Client: The target is catabolic 3-dehydroquinase 1: MGKSILLINGPNLNLLGTREPQIYGSTTLADVEASCKAHAESLGATLATFQSNHEGAIIDRIQAARGNVDGIVINPGAFTHTSVAIRDALLGVGIPFIELHVSNVHAREPWRHHSYFSDKAAGIIVGLGVYGYKVAVEHVALNFKERAIL

The starting binder is a 94-residue minibinder: GYVIEIDSDGNESFRYDPKFPYKAPFIITADEEDDDKHHKHHKHHKHGKHGKHGKHRDFRVRVYFNSDDPEQMAMVLRLAKTAAAFAKEEAAAR

In silico complex, binder last:
């Protein structure tokens, strides 16, 4: 039985591929999700995906993953810099996670330099554009440990 | 910590950089320099006539990590190569 992976995208990531394509390219979130699902399957893993603009919905989805998911790939969007609540949800379920950003947040506004997730993440991927998603999914599939029980 | 770099031509380098503090076991970046607008335009103007029109960008993948455990180093190297391979595939698909 292969690994079960959850990909979470935070606020505004549903606009990927349609805004600022010179920065982020024209690949949509749906394209990313389909590509990552196929890639996970090629590695013997499964991928579930979730995107929301609502902090509480992301928290609820993380809680629902408890005991059922081996690793989380999360692009928290702007919640990276504000959401202690999402951080606490990730720590509370005890699922290892990769923090992901399409852009290099350190090259943007100064308030984007702080992350509520990076000190607890199993790894950080920034500034690779949309191919960062497949890198993160592959890393979880190949290198995270399977958990039968907590 | 240690730094592995792989560029779009496939050149690999390895170095140690004591100035990169990080909390996670690894961080992968590309084009990590802050306020690098001038270098972007420099590539447009300095490296020849053909560079003005390219949406194709040269890439450089960097992986920072702070472990000398051989298994961790091997894993990070594989990860860097994977990132570079996907970056190359995305550039070619455009």

Consultant: Every structure and outcome here is a computational prediction, with no assay behind it.

Client: Binder strand residue A30 grazes the target's V126, G127, L128 and Y131. Would A30F be expected to raise or lower binding?

Consultant: Lower it, most likely. F30 makes a backbone hydrogen bond with target V126 and rests against G127 and L128. However, binder I28 loses target L128, and binder T82 loses its hydrogen bond to target E138. The ring may crowd its neighbors, so the starting design remains the baseline.

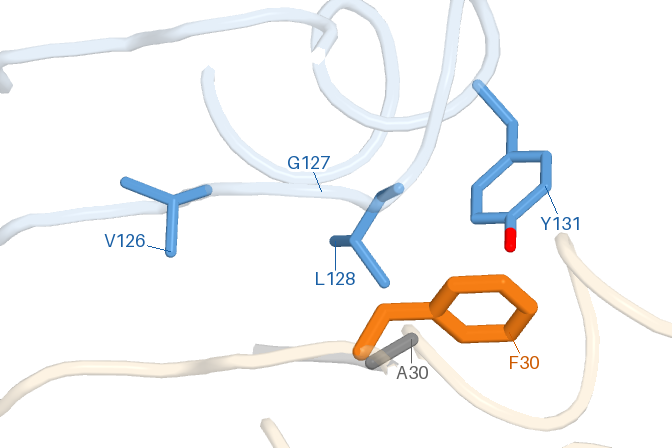
A30F beside target V126, G127, L128 and Y131, with the old side chain gray, the new one orange and target residues blue. Each close-up shows one of several predicted models, with close polar atoms joined by dashes; the text goes by what most predictions agree on, which may be fewer bonds.

Client: In the binder's loops, K23 touches target D119, while K55 and R57 have no lasting contact. Verdict on K23H, K55R and R57M together?

Consultant: Neutral in the prediction, so the baseline stays. None of the new residues holds on to the target, which suggests the D119 contact is dispensable.

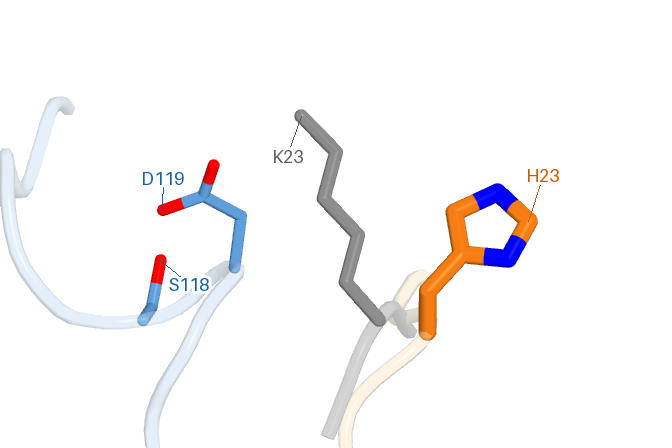
K23H with target S118 and D119.

Client: Can I order K55H alone, at that noncontacting loop position, without worrying about losing predicted binding?

Consultant: Yes, predicted binding holds steady. H55 finds no stable partner either, and the baseline is unchanged.

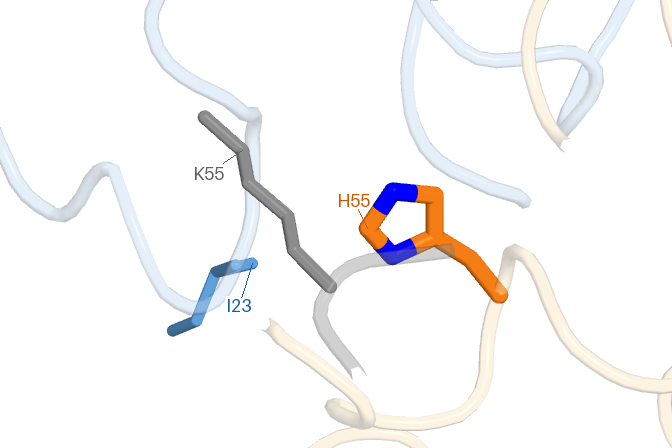
K55H near target I23, with the old binder overlaid on the new pose.

Client: L79, in the binder's second helix, lies against target V135 and H139. Rate L79R: helps, hurts, or neutral?

Consultant: It hurts in the prediction. R79 keeps H139 and forms a salt bridge with target E138, but leaves V135. Despite gains elsewhere, binder I28 and M75 lose packing, and T82 loses its hydrogen bond. The charge pair apparently cannot replace leucine's nonpolar fit.

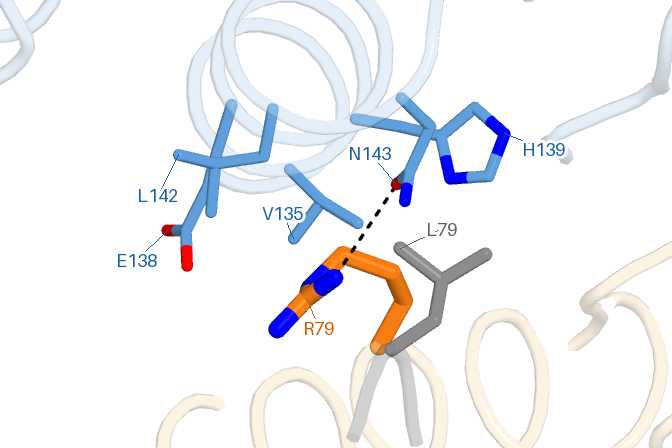
L79R with target V135, E138 and H139.

Client: Binder loop residue A24 touches target I124. What would you expect from A24I?

Consultant: Expect roughly unchanged binding, so it is not adopted. I24 only brushes target W111 and I124. Binder K19 gains a salt bridge to target E109, and binder F20 and I27 reach target W111 and P110, respectively, yet these additions bring no predicted benefit.

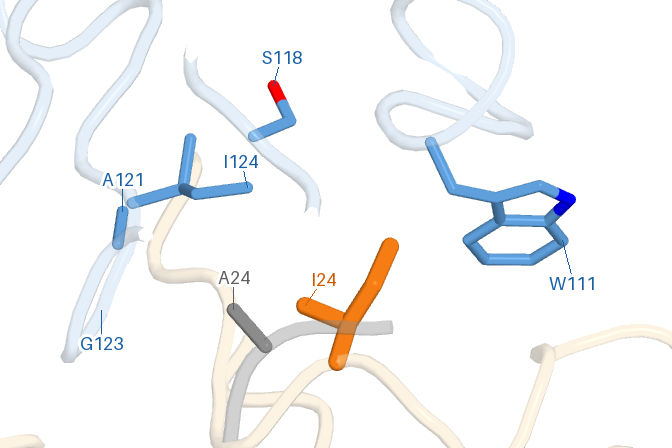
A24I with target W111 and I124.

Client: Back to binder A30 and its light contact with the target's V126 to L128 stretch and Y131. Would A30H be expected to raise or lower binding?

Consultant: Lower it, most likely. H30 hydrogen-bonds to the backbone of target G127 and packs against G127 and L128. With both a polar and a nonpolar ring faring worse, size is the probable problem.

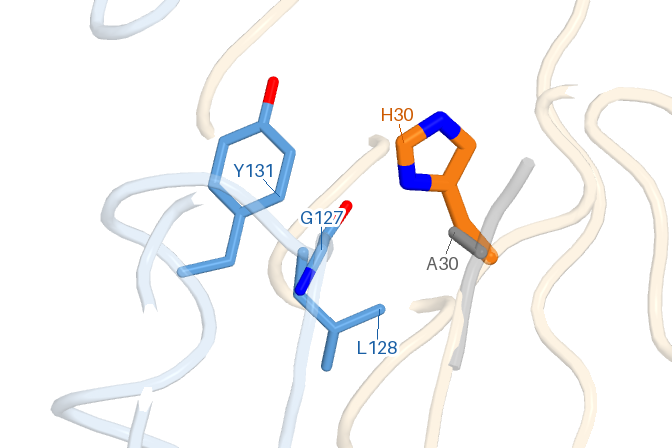
A30H with target G127, L128 and Y131.

Client: Binder helix residue E90 leans on target Y131. Verdict on E90T?

Consultant: Detrimental, by prediction. T90 still touches Y131, so the contacts don't explain the decline. Threonine's branching close to the backbone tends to suit helices poorly, which may contribute.

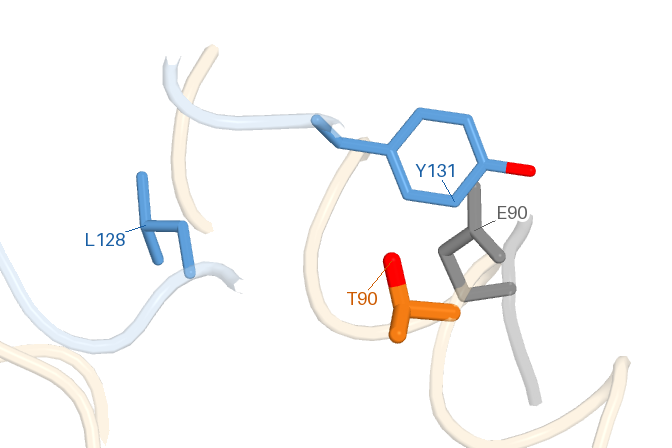
E90T with target L128 and Y131, the old binder overlaid on the new pose.

Client: Can I order L79F, replacing the binder leucine that meets target V135 and H139, without worrying about losing predicted binding?

Consultant: No, predicted binding drops sharply. F79 keeps H139 but loses V135, and binder T82 again loses its hydrogen bond, though binder A30 gains target L128. Since arginine causes those losses too, the site seems to need leucine's size and shape as well as its nonpolar character.

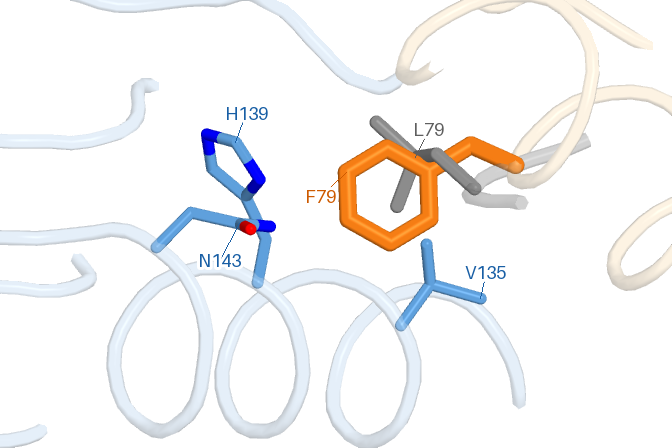
L79F with target V135, H139 and N143.

Client: Binder helix residue T82 touches and hydrogen-bonds to target E138. How do you rate T82D?

Consultant: It is predicted to hurt. D82 stays against E138, but a hydrogen-bonding hydroxyl gives way to a negative charge beside another. Repulsion probably outweighs the packing that binder A30 gains on target L128.

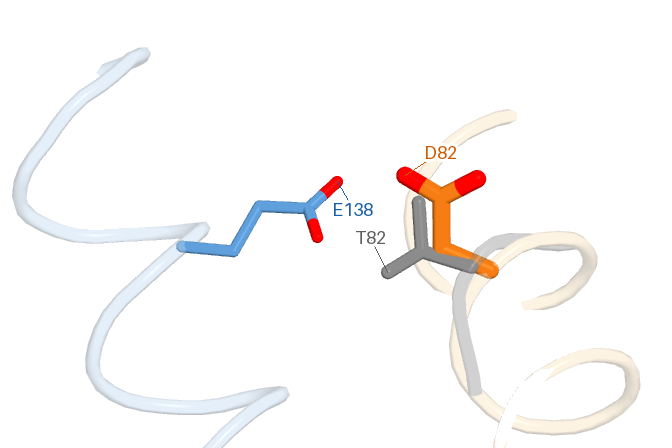
T82D with target E138.

Client: Binder strand residue E32 has no steady partner on the target. What would you expect from E32M?

Consultant: Expect about the same binding. M32 also stays clear of the target, and although binder A30 settles against target L128, the starting design remains the baseline.

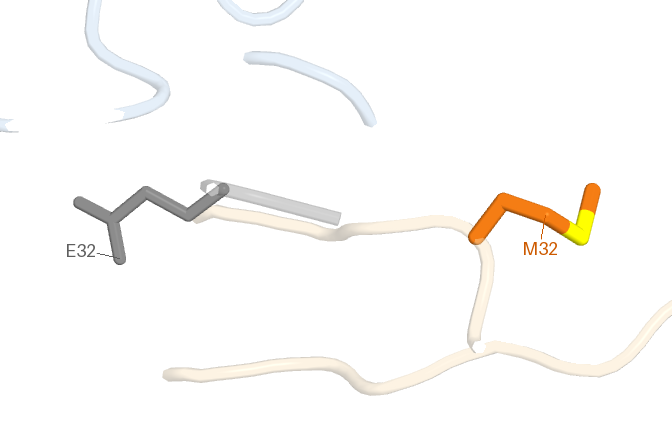
E32M with the old binder overlaid on the new pose and no target residue near enough to draw.

Client: Binder loop residue F20 has no stable contact, K23 touches target D119, and A30 skims the region around target L128. Would F20V, K23P and A30F together be predicted to raise or lower binding?

Consultant: Lower it, most likely. V20 remains unengaged, and P23 touches target S118. F30 makes its backbone bond to target V126 and meets G127, L128 and Y131, while binder I28 again loses L128. A30F is the likely cause, given its result alone, though the loop substitutions may contribute.

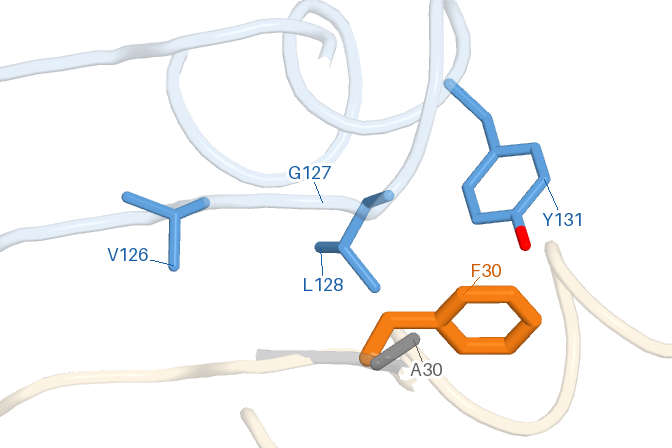
A30F with target V126, G127, L128 and Y131.

Client: Verdict on E90D, shortening the binder side chain that rests on target Y131?

Consultant: Beneficial in the prediction, and this candidate becomes the baseline. D90 keeps both the negative charge and the Y131 contact, so the contacts leave the gain unexplained. Shortness alone is no answer, since threonine fares worse.

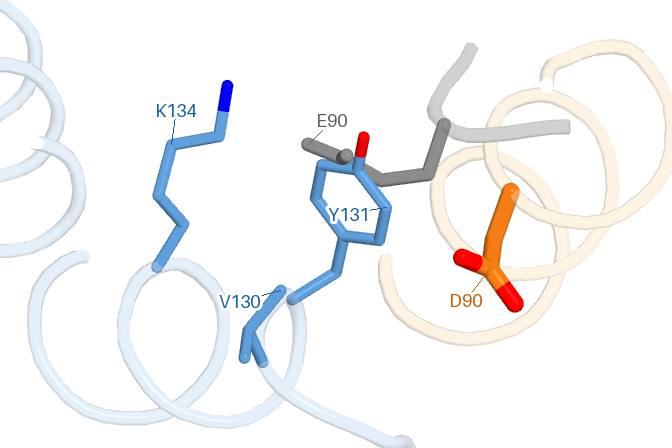
E90D with target V130, Y131 and K134.

Client: Binder K23 now grazes target S118 and D119, and A24 touches I124. Binder strand residue F26 packs against target G123 and H139 and pairs its backbone with I124. Can I order K23R, A24H and F26N together without losing predicted binding?

Consultant: No, predicted binding falls steeply. The binder has no reliable placement, so new contacts cannot be described. I suspect F26N, because it removes an aromatic anchor and positions 23 and 24 tolerate other substitutions, but this candidate cannot separate them.

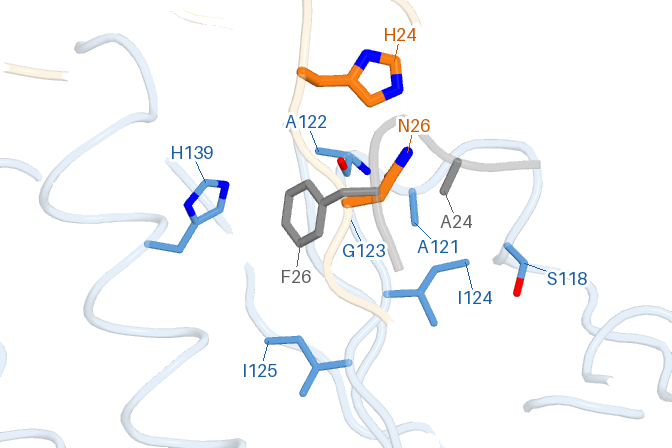
F26N and A24H with target G123, I124, I125 and H139.

Client: Binder strand residue I28 makes backbone hydrogen bonds with target I124 and V126 and packs against I125 and L128. How do you rate I28L?

Consultant: It helps predicted binding and joins D90 in the baseline. L28 keeps those contacts, while binder F26 gains target I98, binder T29 hydrogen-bonds to the backbone of target V126, and binder A30 packs against target L128. Moving the side chain's branch outward probably lets the strand seat more closely.

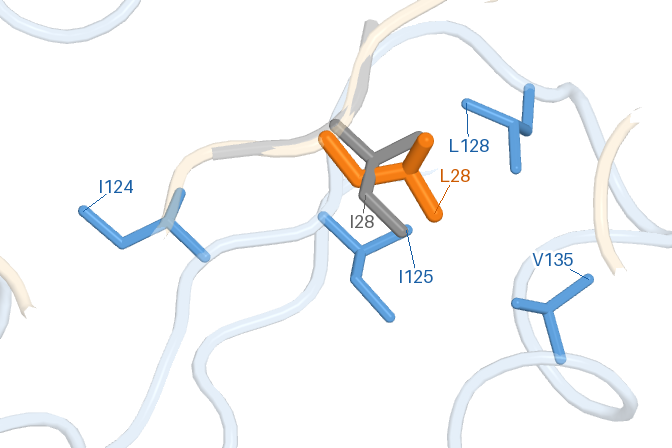
I28L with target I124, I125, L128 and V135.

Client: Along that binder strand, I27 touches target W111 and I124, A30 touches L128, and D31 grazes N104. What would you expect from I27V, A30F and D31E together?

Consultant: Expect weaker binding. V27 keeps only I124, E31 loses contact, and F30 again bonds to the V126 backbone and covers G127 and L128. Binder T29 trades its hydrogen bond for packing, and binder D90 gains a hydrogen bond to target Y131 as A87 leaves it. The result fits crowding at position 30, but the blame could be shared.

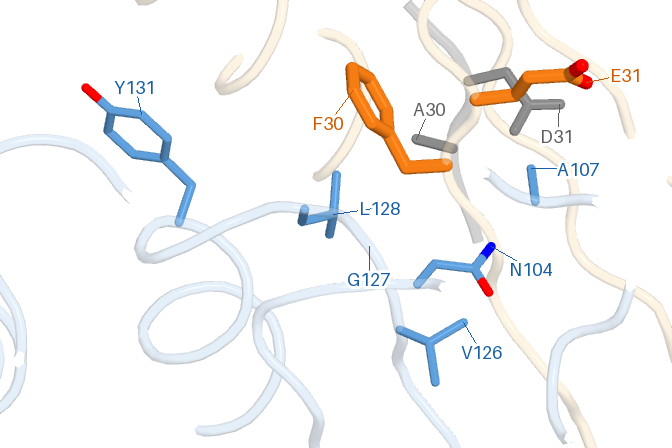
A30F and D31E with target N104, V126, G127 and L128.

Client: Binder F20 has no lasting contact, A24 touches target I124, and helix residue F86 packs against target H39, Y131, K134 and V135. Would F20Y, A24M and F86R together be expected to raise or lower binding?

Consultant: Lower it greatly, by prediction. Y20 stays unengaged and M24 keeps I124. R86 retains K134 and V135, hydrogen-bonds to H39 and forms a salt bridge with target E138, but it loses Y131 and brings positive charge near K134. That mismatch is a plausible cause, although F86R is not isolated.

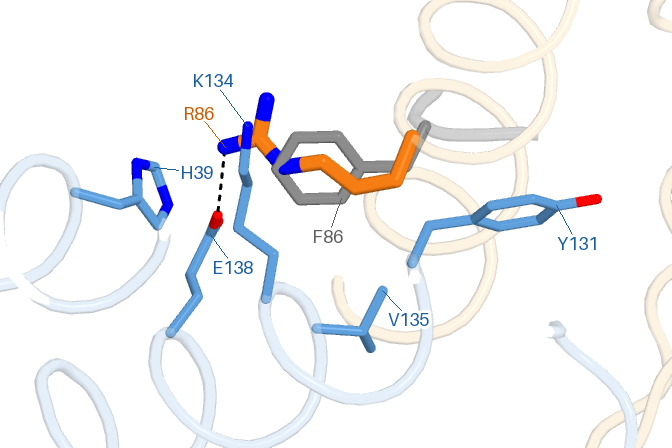
F86R with target H39, Y131, K134, V135 and E138.

Client: Binder loop residue P21 has no steady contact, F86 packs against target H39, Y131, K134 and V135, and D90 touches Y131. Verdict on P21K, F86M and D90M together?

Consultant: Beneficial for predicted binding, making this the baseline. K21 stays off the target, M86 packs against Y131 and V135, and M90 against Y131 and L128. Binder A30 gains a backbone bond to target V126 as T29 trades its own hydrogen bond for packing, while binder A83 and A87 lose contact. Flexible, nonpolar methionines may suit this hydrophobic patch, but no single substitution can take the credit.

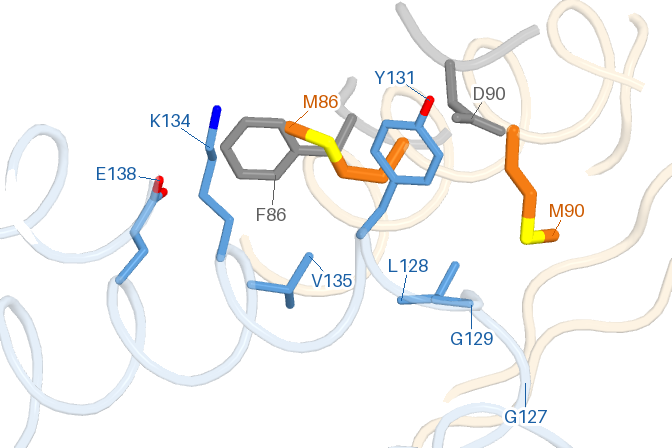
F86M and D90M with target L128, Y131 and V135.

Client: Which design is best overall?

Consultant: That candidate, which differs from the start by P21K, I28L, F86M and E90M. Its predicted binding is far better, and its interface is modelled with confidence: GYVIEIDSDGNESFRYDPKFKYKAPFILTADEEDDDKHHKHHKHHKHGKHGKHGKHRDFRVRVYFNSDDPEQMAMVLRLAKTAAAMAKEMAAAR

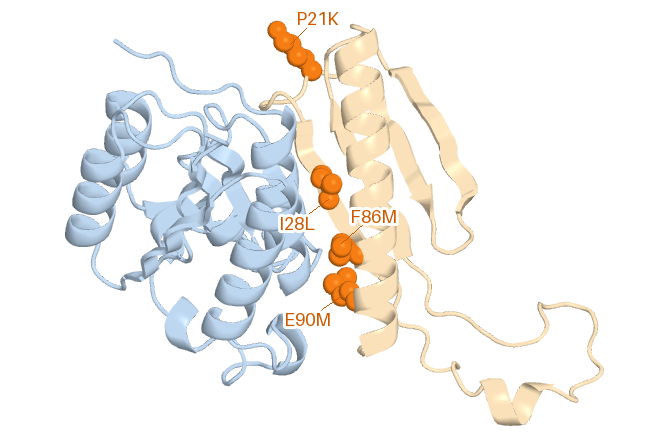
The final complex, with the target pale blue, the binder pale orange and side chains that differ from the start as orange spheres.

Client: So what does this target want from a binder?

Consultant: The predictions favor a strand that pairs with the target's I124 to V126 backbone through binder positions 26, 28 and 30. They favor leucine over isoleucine at 28, against target I125 and L128, and a small alanine at 30. The aromatic F26, against target I98, I125 and H139, is probably worth keeping.

On the binder's helix, M75 meets target H139, and the best design covers target L128, Y131 and V135 with nonpolar methionines at 86 and 90. L79 and T82 also look worth retaining, although neither keeps a steady contact in the final model. Binder positions 23, 24, 32, 55 and 57 show some tolerance for change.

The predictions disfavor rings at 30, arginine or phenylalanine at 79, a negative charge at 82 facing target E138, threonine at 90 and, less certainly, a positive charge at 86 beside target K134. An added salt bridge or hydrogen bond appears to offer little when it costs nonpolar fit.